# Reading a minibinder's interface with a DUF6036 protein

The target is a DUF6036 domain-containing protein from an Actinomycetes bacterium: MSSPGFAAGQIEELLVDLATRAAVDGRTGAIRVVGGSAIALMNTDRRATHDIDAVLAPADQLLDIAHDMARLRGLRHDWLNDAVKGFVPPVGAEDWVEIHRVGDVSVSIGSPEMLLAMKLYANRGIRDTEDIEYLLGVCEITSLAQAQEIYERYHAQDVITDSASLRIQAWLDAR

The starting design is a helical minibinder of 71 residues: SEIPRLVVELLDRMQPEAESPEDYDVFVEYMVFLKENYSKEEFLAHLKEFEKMTFAEVLALAKAEKRRRAQ

The predicted pose of the binder on its target:
């Protein structure tokens, strides 16, 4: 028997609780959400699956708190997961949109353009199709060249694959 | 609109059916070739045929076309 994925309100509540626990004793931290959970925080009708993908600083401390929360709330051990850190492109502070802050602990999501670039890189077929289409709309993409420019901002010296290009052009043609 | 829908559906369906990324790339290359070299009506006709076919069958067509162009 599987539990349903998190709704946007649940994601937000969990992240604020994590930040609150982490902010005790004047500690600093950053919880930087990407992937489906970041999109769900922007698009409240979308549900994340069973975990929240984030880049965490400091990772060990925040994961320990997340594990304590899992026990206290009856969540899966891996409800918060930082494996995505290997897939986040080089980004600066301007690529994160802060949505909450508790003391010196911030909660952010990737910008729509950063999230789009990450999805186009992954481009895993049906799993990513709806997210890509949502992000193309939010980023107000009007041409393949515009999408390529955004992609290259995050994946320097790389070119959008032919399959991603066909997908984007199909989306543009359908509008 | 029929062409955009079919392109997305084929890309999504064919990717997990491919035995390797290289085979999927050959299929994608064939899709680009058809789009660039045929009228919209002819391209649509190809897409409708691909709906009825397995990835292996479409891949065979893609490879045959690639061989023909190399002659």
């Amino acid at each position: 028997m599987s539990s349903p994925g998190f709704a946007a309100g649940q994601i937000e509540e969990l992240l604020v609780d994590l930040a609150t626990r982490a902010a005790v004793d004047g500690r600093t931290g950053a919880i930087r959400v990407v992937g489906g959970s970041a999109i769900a925080l922007m698009n409240t009708d979308r549900r994340a699956t069973h975990d929240i993908d984030a880049v965490l600083a400091p990772a060990d401390q925040l994961l320990d708190i997340a594990h304590d929360m899992a026990r206290l709330r009856g969540l899966r051990h891996d409800w918060l997961n930082d494996a995505v850190k290997g897939f986040v492109p080089p980004v600066g502070a301007e690529d994160w949109v802060e949505i909450h802050r508790v003391g010196d602990v911030s909660v952010s999501i990737g910008s729509p353009e950063m999230l789009l670039a990450m999805k186009l890189y992954a481009n895993r077929g049906i799993r990513d199709t709806e997210d890509i289409e949502y992000l193309l709309g939010v980023c107000e993409i009007t041409s393949l060249a515009q999408a390529q420019e955004i992609y290259e901002r995050y994946h320097a010296q790389d070119v959008i694959t032919d399959s991603a290009s066909l997908r984007i052009q199909a989306w543009l043609d359908a509008r | 609109s029929e062409i955009p829908r079919l392109v997305v559906e084929l890309l999504d369906r064919m990717q997990p059916e491919a035995e390797s990324p290289e085979d999927y790339d050959v299929f994608v290359e064939y899709m680009v070739f058809l789009k660039e070299n045929y009228s919209k009506e002819e391209f649509l006709a190809h897409l409708k045929e691909f709906e009825k076919m397995t990835f292996a069958e479409v891949l065979a067509l893609a490879k045959a076309e690639k061989r023909r162009r190399a002659q």

The site on the target combines a loop, N123 to I126, with helical surface that includes T129 and a stretch from D162 to A174. On the binder's first helix, P4, V7 and L11 lie along that stretch, while D12 and Q15 reach the loop. Its second helix sets V28 and V32 near the target's D162.

All structures and outcomes here come from a model's prediction and assessment of the interface, not from measurement. Each trial makes replacements in the baseline, the best design so far, and is compared with it.

## L11→M and V32→L

The binder's L11 rests against the target's L166, and its V32 against both D162 and L166. What happens when each becomes a longer hydrophobic residue?

The variant ranks lower, and the baseline stays. M11 reaches the target's S163, L166 and R167, L32 keeps the valine's partners, and binder V7 now meets L166 too. However, binder D12 loses its contact with G125 and its hydrogen bond to the I126 backbone. The added packing may come at the cost of the fit against the target's loop.

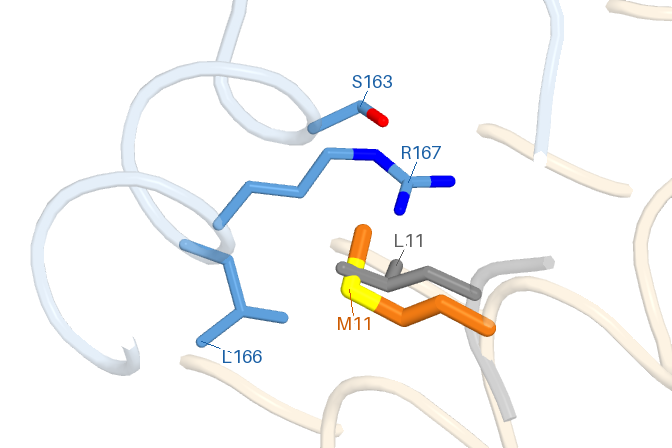
L11→M beside target S163, L166 and R167, with the old side chain in gray, the new one in orange and target residues in blue. Only one of the repeated predictions is pictured each time, with dashes for its possible hydrogen bonds; only those that persist from model to model count as bonds in the text.

## D12→H

The binder's D12 lies against the target's G125 and I126, hydrogen-bonds to the I126 backbone and to T129, and forms a salt bridge with R167. How does histidine fare here?

By the model, this design is far less likely to bind, and it is dropped. It cannot be placed reliably on the target, so its contacts are unknown. Histidine is bulkier and lacks the negative charge, so it probably cannot reproduce the aspartate's polar network.

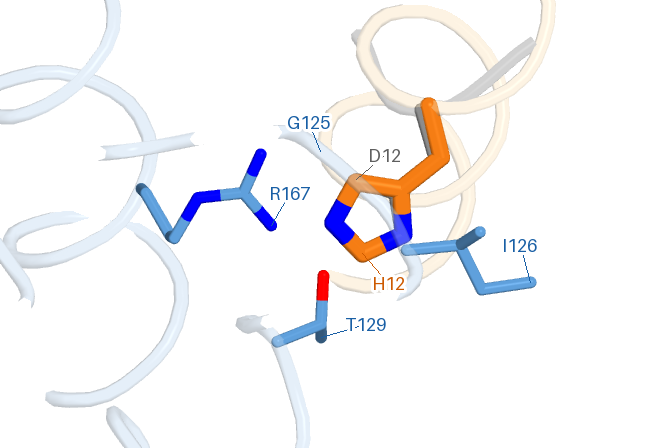
D12→H, overlaid on the baseline's pose, with target G125, I126, T129 and R167.

## P4→F and Q15→T

The binder's P4 nestles against the target's A170, D173 and A174, while its Q15 hydrogen-bonds to the backbone of target G125. What follows from phenylalanine at the first position and threonine at the second?

The pair comes out far behind in the prediction, with no dependable bound arrangement. The ring may crowd the target's helix, or threonine may fall short of the loop; this trial cannot separate the two.

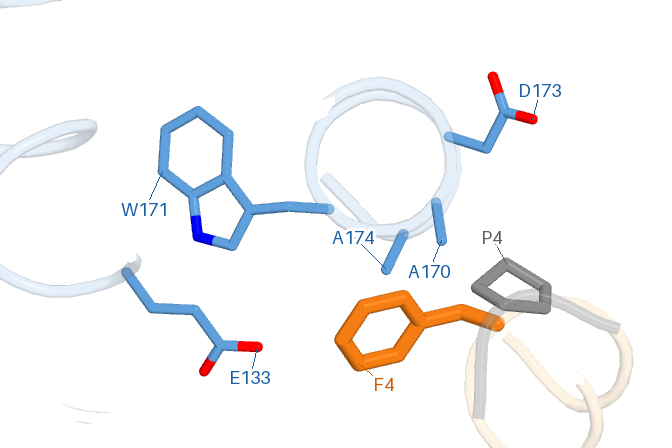
P4→F with target E133, A170, W171, D173 and A174.

## V7→T and V32→A

Binder V7 touches the target's A170, and binder V32 covers D162 and L166. Threonine is valine's size but carries a hydroxyl, and alanine is smaller. Which way does the prediction move?

The variant ranks far lower and is set aside. T7 still touches A170, but A32 only grazes L166, and a new salt bridge from binder K35 to target D173 does not make up the difference. Reduced hydrophobic burial at either position is a plausible cause.

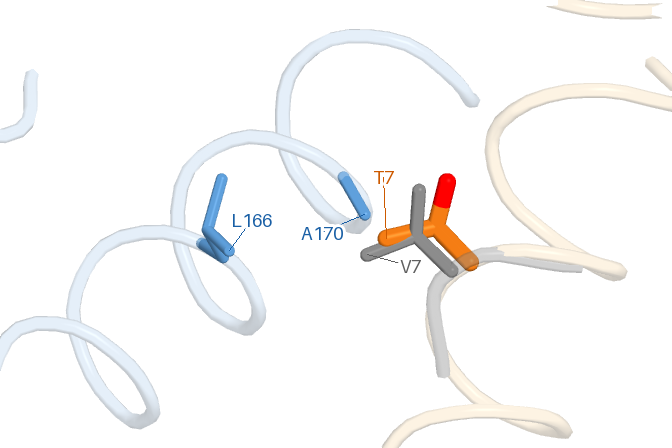
V7→T near target L166 and A170.

## P4→I and Q15→D

The binder still has P4 against the target's A170, D173 and A174, and Q15 bonded to the G125 backbone. What do a branched isoleucine and a short, acidic aspartate bring?

The model finds binding much less likely and settles on no trustworthy placement. Isoleucine could fit poorly where proline sat, and aspartate has neither glutamine's reach nor its hydrogen-bond donor. Neither replacement is kept.

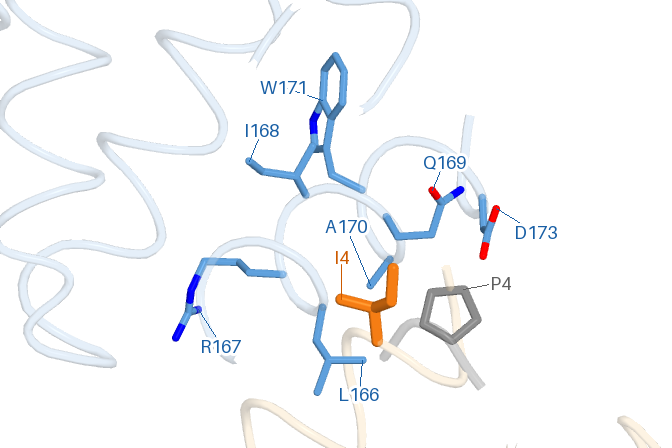
P4→I, superimposed on the baseline's pose, along target L166 to W171 and D173.

## P4→T and V7→T

The binder's P4 and V7 share the target's A170, with P4 also meeting D173 and A174. Suppose both become threonine: where does the design land?

It lands far behind the baseline in the prediction, and its position on the target is uncertain. Side-chain size changes little, which suggests that this patch disfavors hydroxyl groups, that proline's particular shape matters, or both.

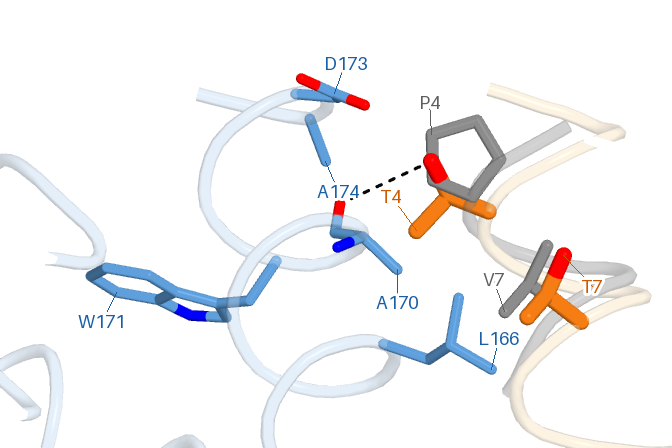
P4→T and V7→T with target L166, A170, W171, D173 and A174.

## A45→G

A45, in the binder's third helix, has no lasting contact with the target. What does removing its methyl group do?

The design ranks higher and becomes the baseline. G45 makes no regular target contact either, and binder D12 stops resting against target G125. The contacts do not explain the gain, and glycine usually destabilizes helices, so this makes a poor general rule.

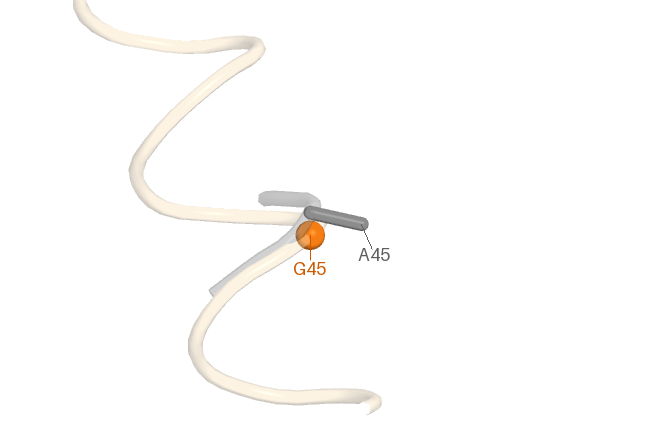
A45→G, with no target residue near enough to draw.

## V32→F and K35→Y

On the binder's second helix, V32 meets the target's D162 and L166, while K35 just brushes L166 and Q169. How do two aromatic rings compare?

They leave the design far less likely to bind, by the model, and yield no reliable complex. One or both rings may be too large for the space between the helices. The baseline is unchanged.

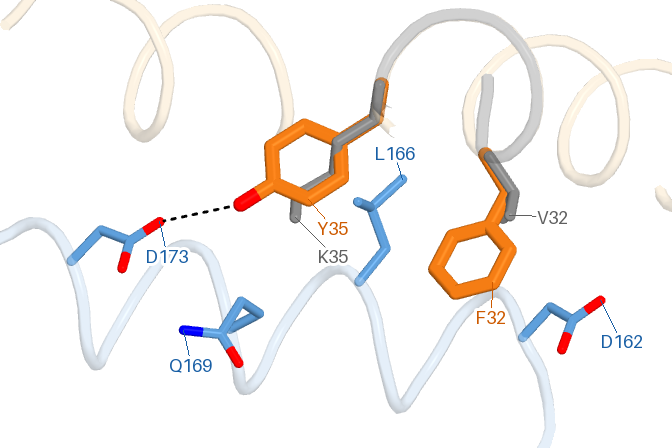
V32→F and K35→Y with target D162, L166, Q169 and D173.

## D12→E and V28→F

Binder D12 holds the target's I126, T129 and R167, and binder V28 sits against D162 and S163. What if the acid grows by one carbon and the valine becomes phenylalanine?

This variant ranks far lower, with a placement too uncertain to read. Glutamate keeps the charge but may misalign the hydrogen bonds, while phenylalanine may push the helices apart. Either could be responsible, and both are discarded.

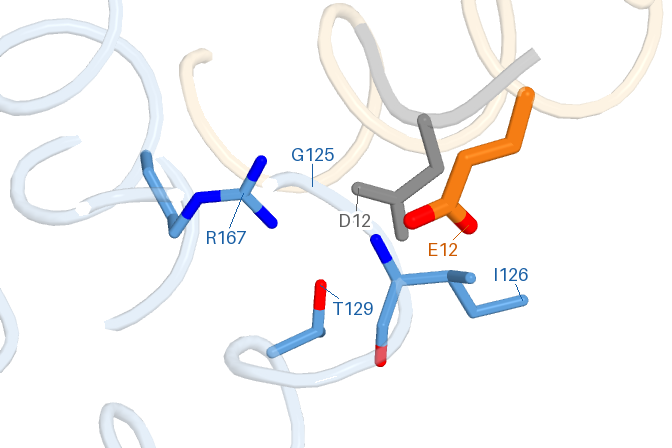
D12→E, set onto the baseline's pose, with target G125, I126, T129 and R167.

## P16→D and Y38→K

Neither P16, in the binder's first helix, nor Y38, in one of its loops, touches the target consistently. What comes of putting a charge at each?

The pair comes out ahead in the prediction and joins G45 in the baseline. Neither new residue settles against the target, but binder Y24 now meets target S163. Removing a helical proline might let the binder seat itself differently, though the effect appears indirect and cannot be assigned to one replacement.

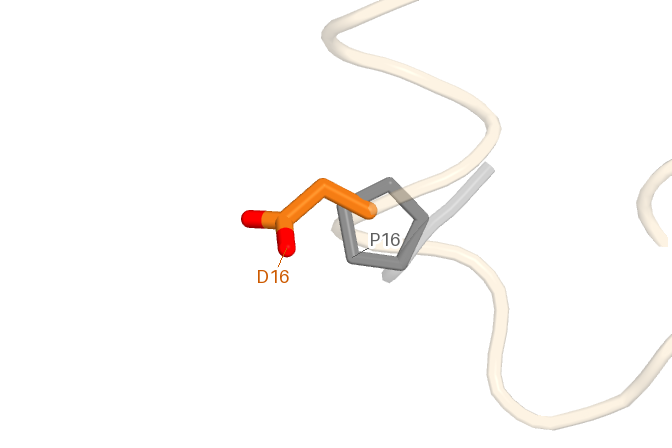
P16→D, with no target residue within drawing range.

## P4→E and L11→S

Binder P4 lies on the target's A170, D173 and A174, and in this baseline L11 spans target L166 and R167. How does the site respond to two polar side chains?

Predicted binding becomes far less likely, no clear docking emerges, and the baseline stands. Glutamate may be repelled by D173, and serine would probably uncover hydrophobic surface that leucine buries.

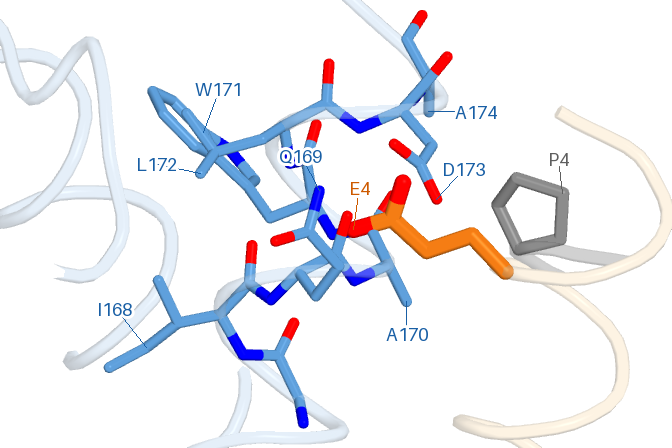
P4→E, overlaid on the baseline's pose, beside target R167 to A174.

## P4→I

Isoleucine returns, this time alone, in place of the binder proline that touches target A170, D173 and A174. What does it do without an accompanying replacement?

The design ranks far lower and cannot be positioned with confidence. Here the loss belongs to position 4, so being hydrophobic is not enough. Proline's compact ring, or its constraint on the backbone near the start of the helix, probably matters.

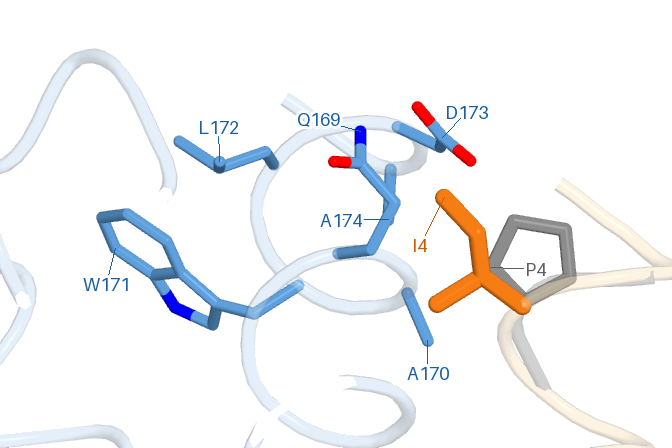
P4→I, placed on the baseline's pose, with target Q169 to A174.

## Q15→E

In the current baseline, binder Q15 hydrogen-bonds to the backbones of target N123 and G125 and leans on R124. Glutamate has nearly the same shape, so what difference does its charge make?

The variant comes out behind in the prediction and is not kept. E15 retains the contacts with R124 and G125 and gains a salt bridge to target R167, but loses the bond to N123. Glutamine's amide can donate a hydrogen bond to a backbone carbonyl, which a carboxylate cannot, and that may be worth more here than the charge pair.

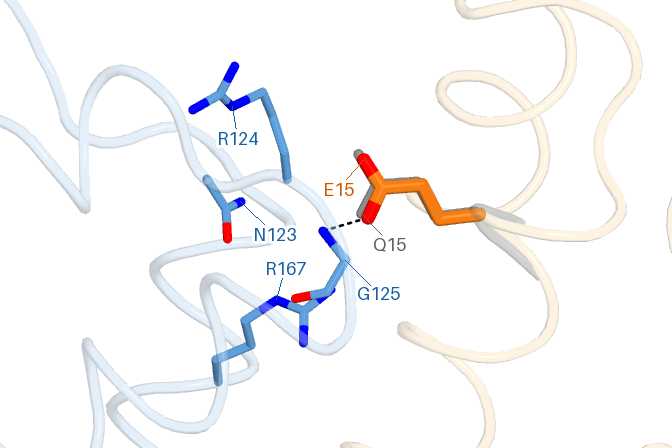
Q15→E among target N123, R124, G125 and R167.

## P4→M

Methionine is unbranched and flexible. How does it do in place of binder P4, against the target's A170, D173 and A174?

By the model it makes binding far less likely, leaving no credible bound structure, so proline stays. That even an adaptable side chain fares this way strengthens the inference that proline's own geometry suits the spot.

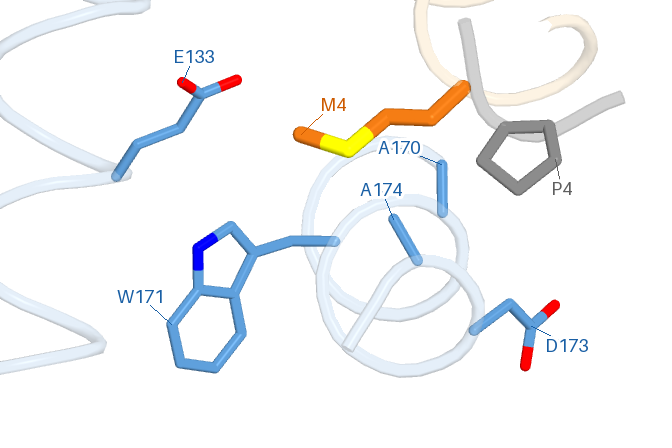
P4→M with target E133, A170, W171, D173 and A174.

## Q15→E and A64→E

Binder Q15 engages the target's N123, R124 and G125, whereas A64, in the binder's fourth helix, has no regular target partner. What is the effect of glutamate at both?

The design ranks lower, and the baseline holds. E15 again pairs with target R167, now without its loop contacts, and E64 finds no stable partner on the target. This agrees with Q15→E alone, although the share due to A64→E is unclear.

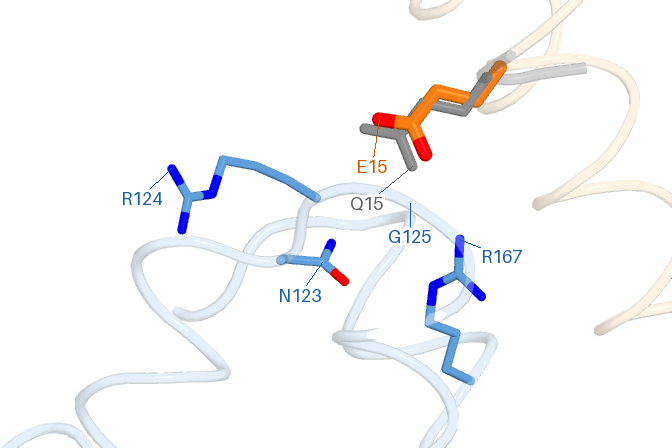
Q15→E beside target N123, R124, G125 and R167.

## Y24→F and K35→L

Binder Y24 rests on the target's S163, and binder K35 skims L166 and Q169. What happens when the first loses its hydroxyl and the second trades its charge for leucine?

The design is more likely to bind, by the model, and both replacements enter the baseline. F24 stays on S163, and L35 makes only light contact with L166. Elsewhere, binder Q15 gains a hydrogen bond to target R167, while binder V32 loses touch with L166. A less polar second helix may be easier to bury, but neither replacement can be credited separately.

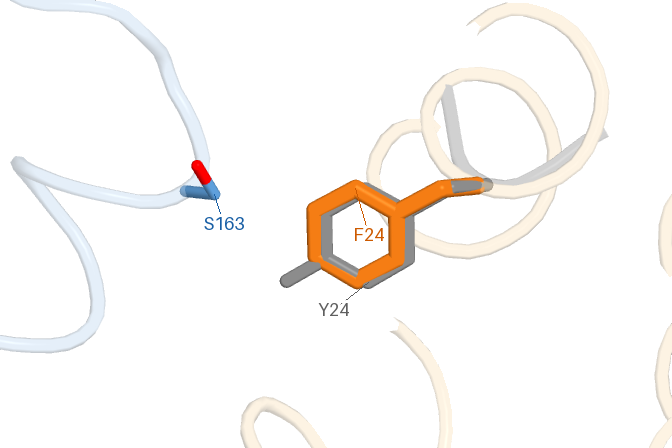
Y24→F next to target S163.

## Q15→F and V28→L

Binder Q15 now hydrogen-bonds to the target's N123, G125 and R167 and lies against R124, while binder V28 meets D162 and S163. How do larger, hydrophobic residues fare at these positions?

They come out far behind in the prediction, with no reliable placement, and are dropped. Phenylalanine cannot make glutamine's side-chain hydrogen bonds, and leucine may crowd the target's helix; either could account for the loss.

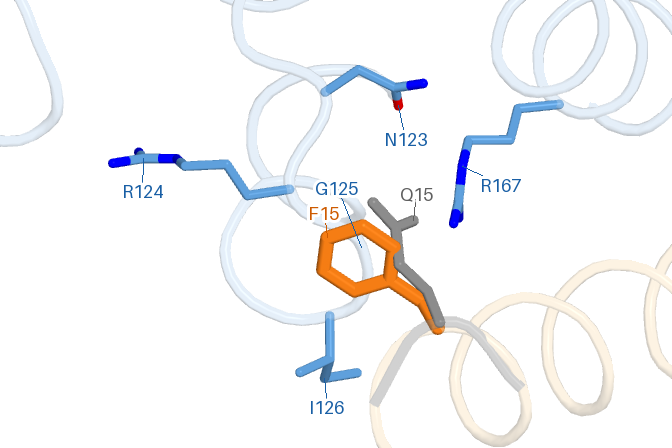
Q15→F, superimposed on the baseline's pose, with target N123 to I126 and R167.

## The resulting design

The best design carries P16→D, Y24→F, K35→L, Y38→K and A45→G. It ranks far higher than the start, and its interface is predicted with confidence.

Its sequence is: SEIPRLVVELLDRMQDEAESPEDFDVFVEYMVFLLENKSKEEFLGHLKEFEKMTFAEVLALAKAEKRRRAQ

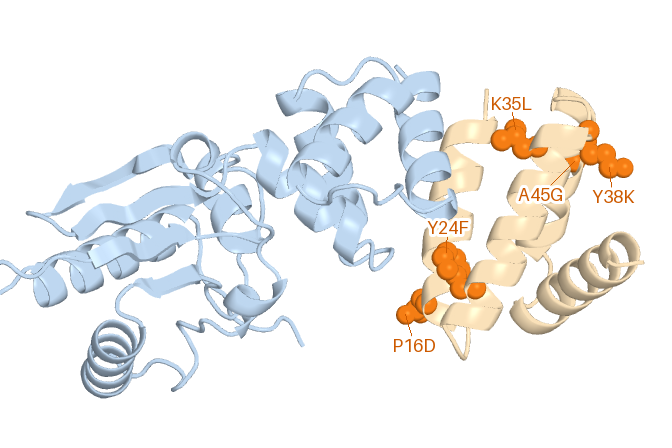
The whole final complex, with the target in pale blue, the binder in pale orange and side chains that differ from the start as orange spheres.

## What this target wants from a binder

Along the target's helix, the predictions favor compact, nonpolar packing: binder P4 against A170, D173 and A174, binder V7 against A170, and binder L11 against L166 and R167. The evidence is clearest for proline, since isoleucine and methionine each cause a large drop alone.

At the target's loop, they favor precise polar contacts. Binder D12 links I126, T129 and R167, and the neutral amide of binder Q15 bonds to the loop backbone and R167. Glutamate at position 15 ranks lower despite its salt bridge.

On the binder's second helix, the favored design keeps valines at 28 and 32 near target D162, flanked by F24 and L35. These preferences, like those at 7 and 11, rest on paired replacements.

Overall, the predictions favor preserving the central contacts and exploring the rim and scaffold, where every gain arises. They argue against replacing the binder's P4, D12 or Q15, making its positions 7 and 11 polar, enlarging 28, or changing the size of 32.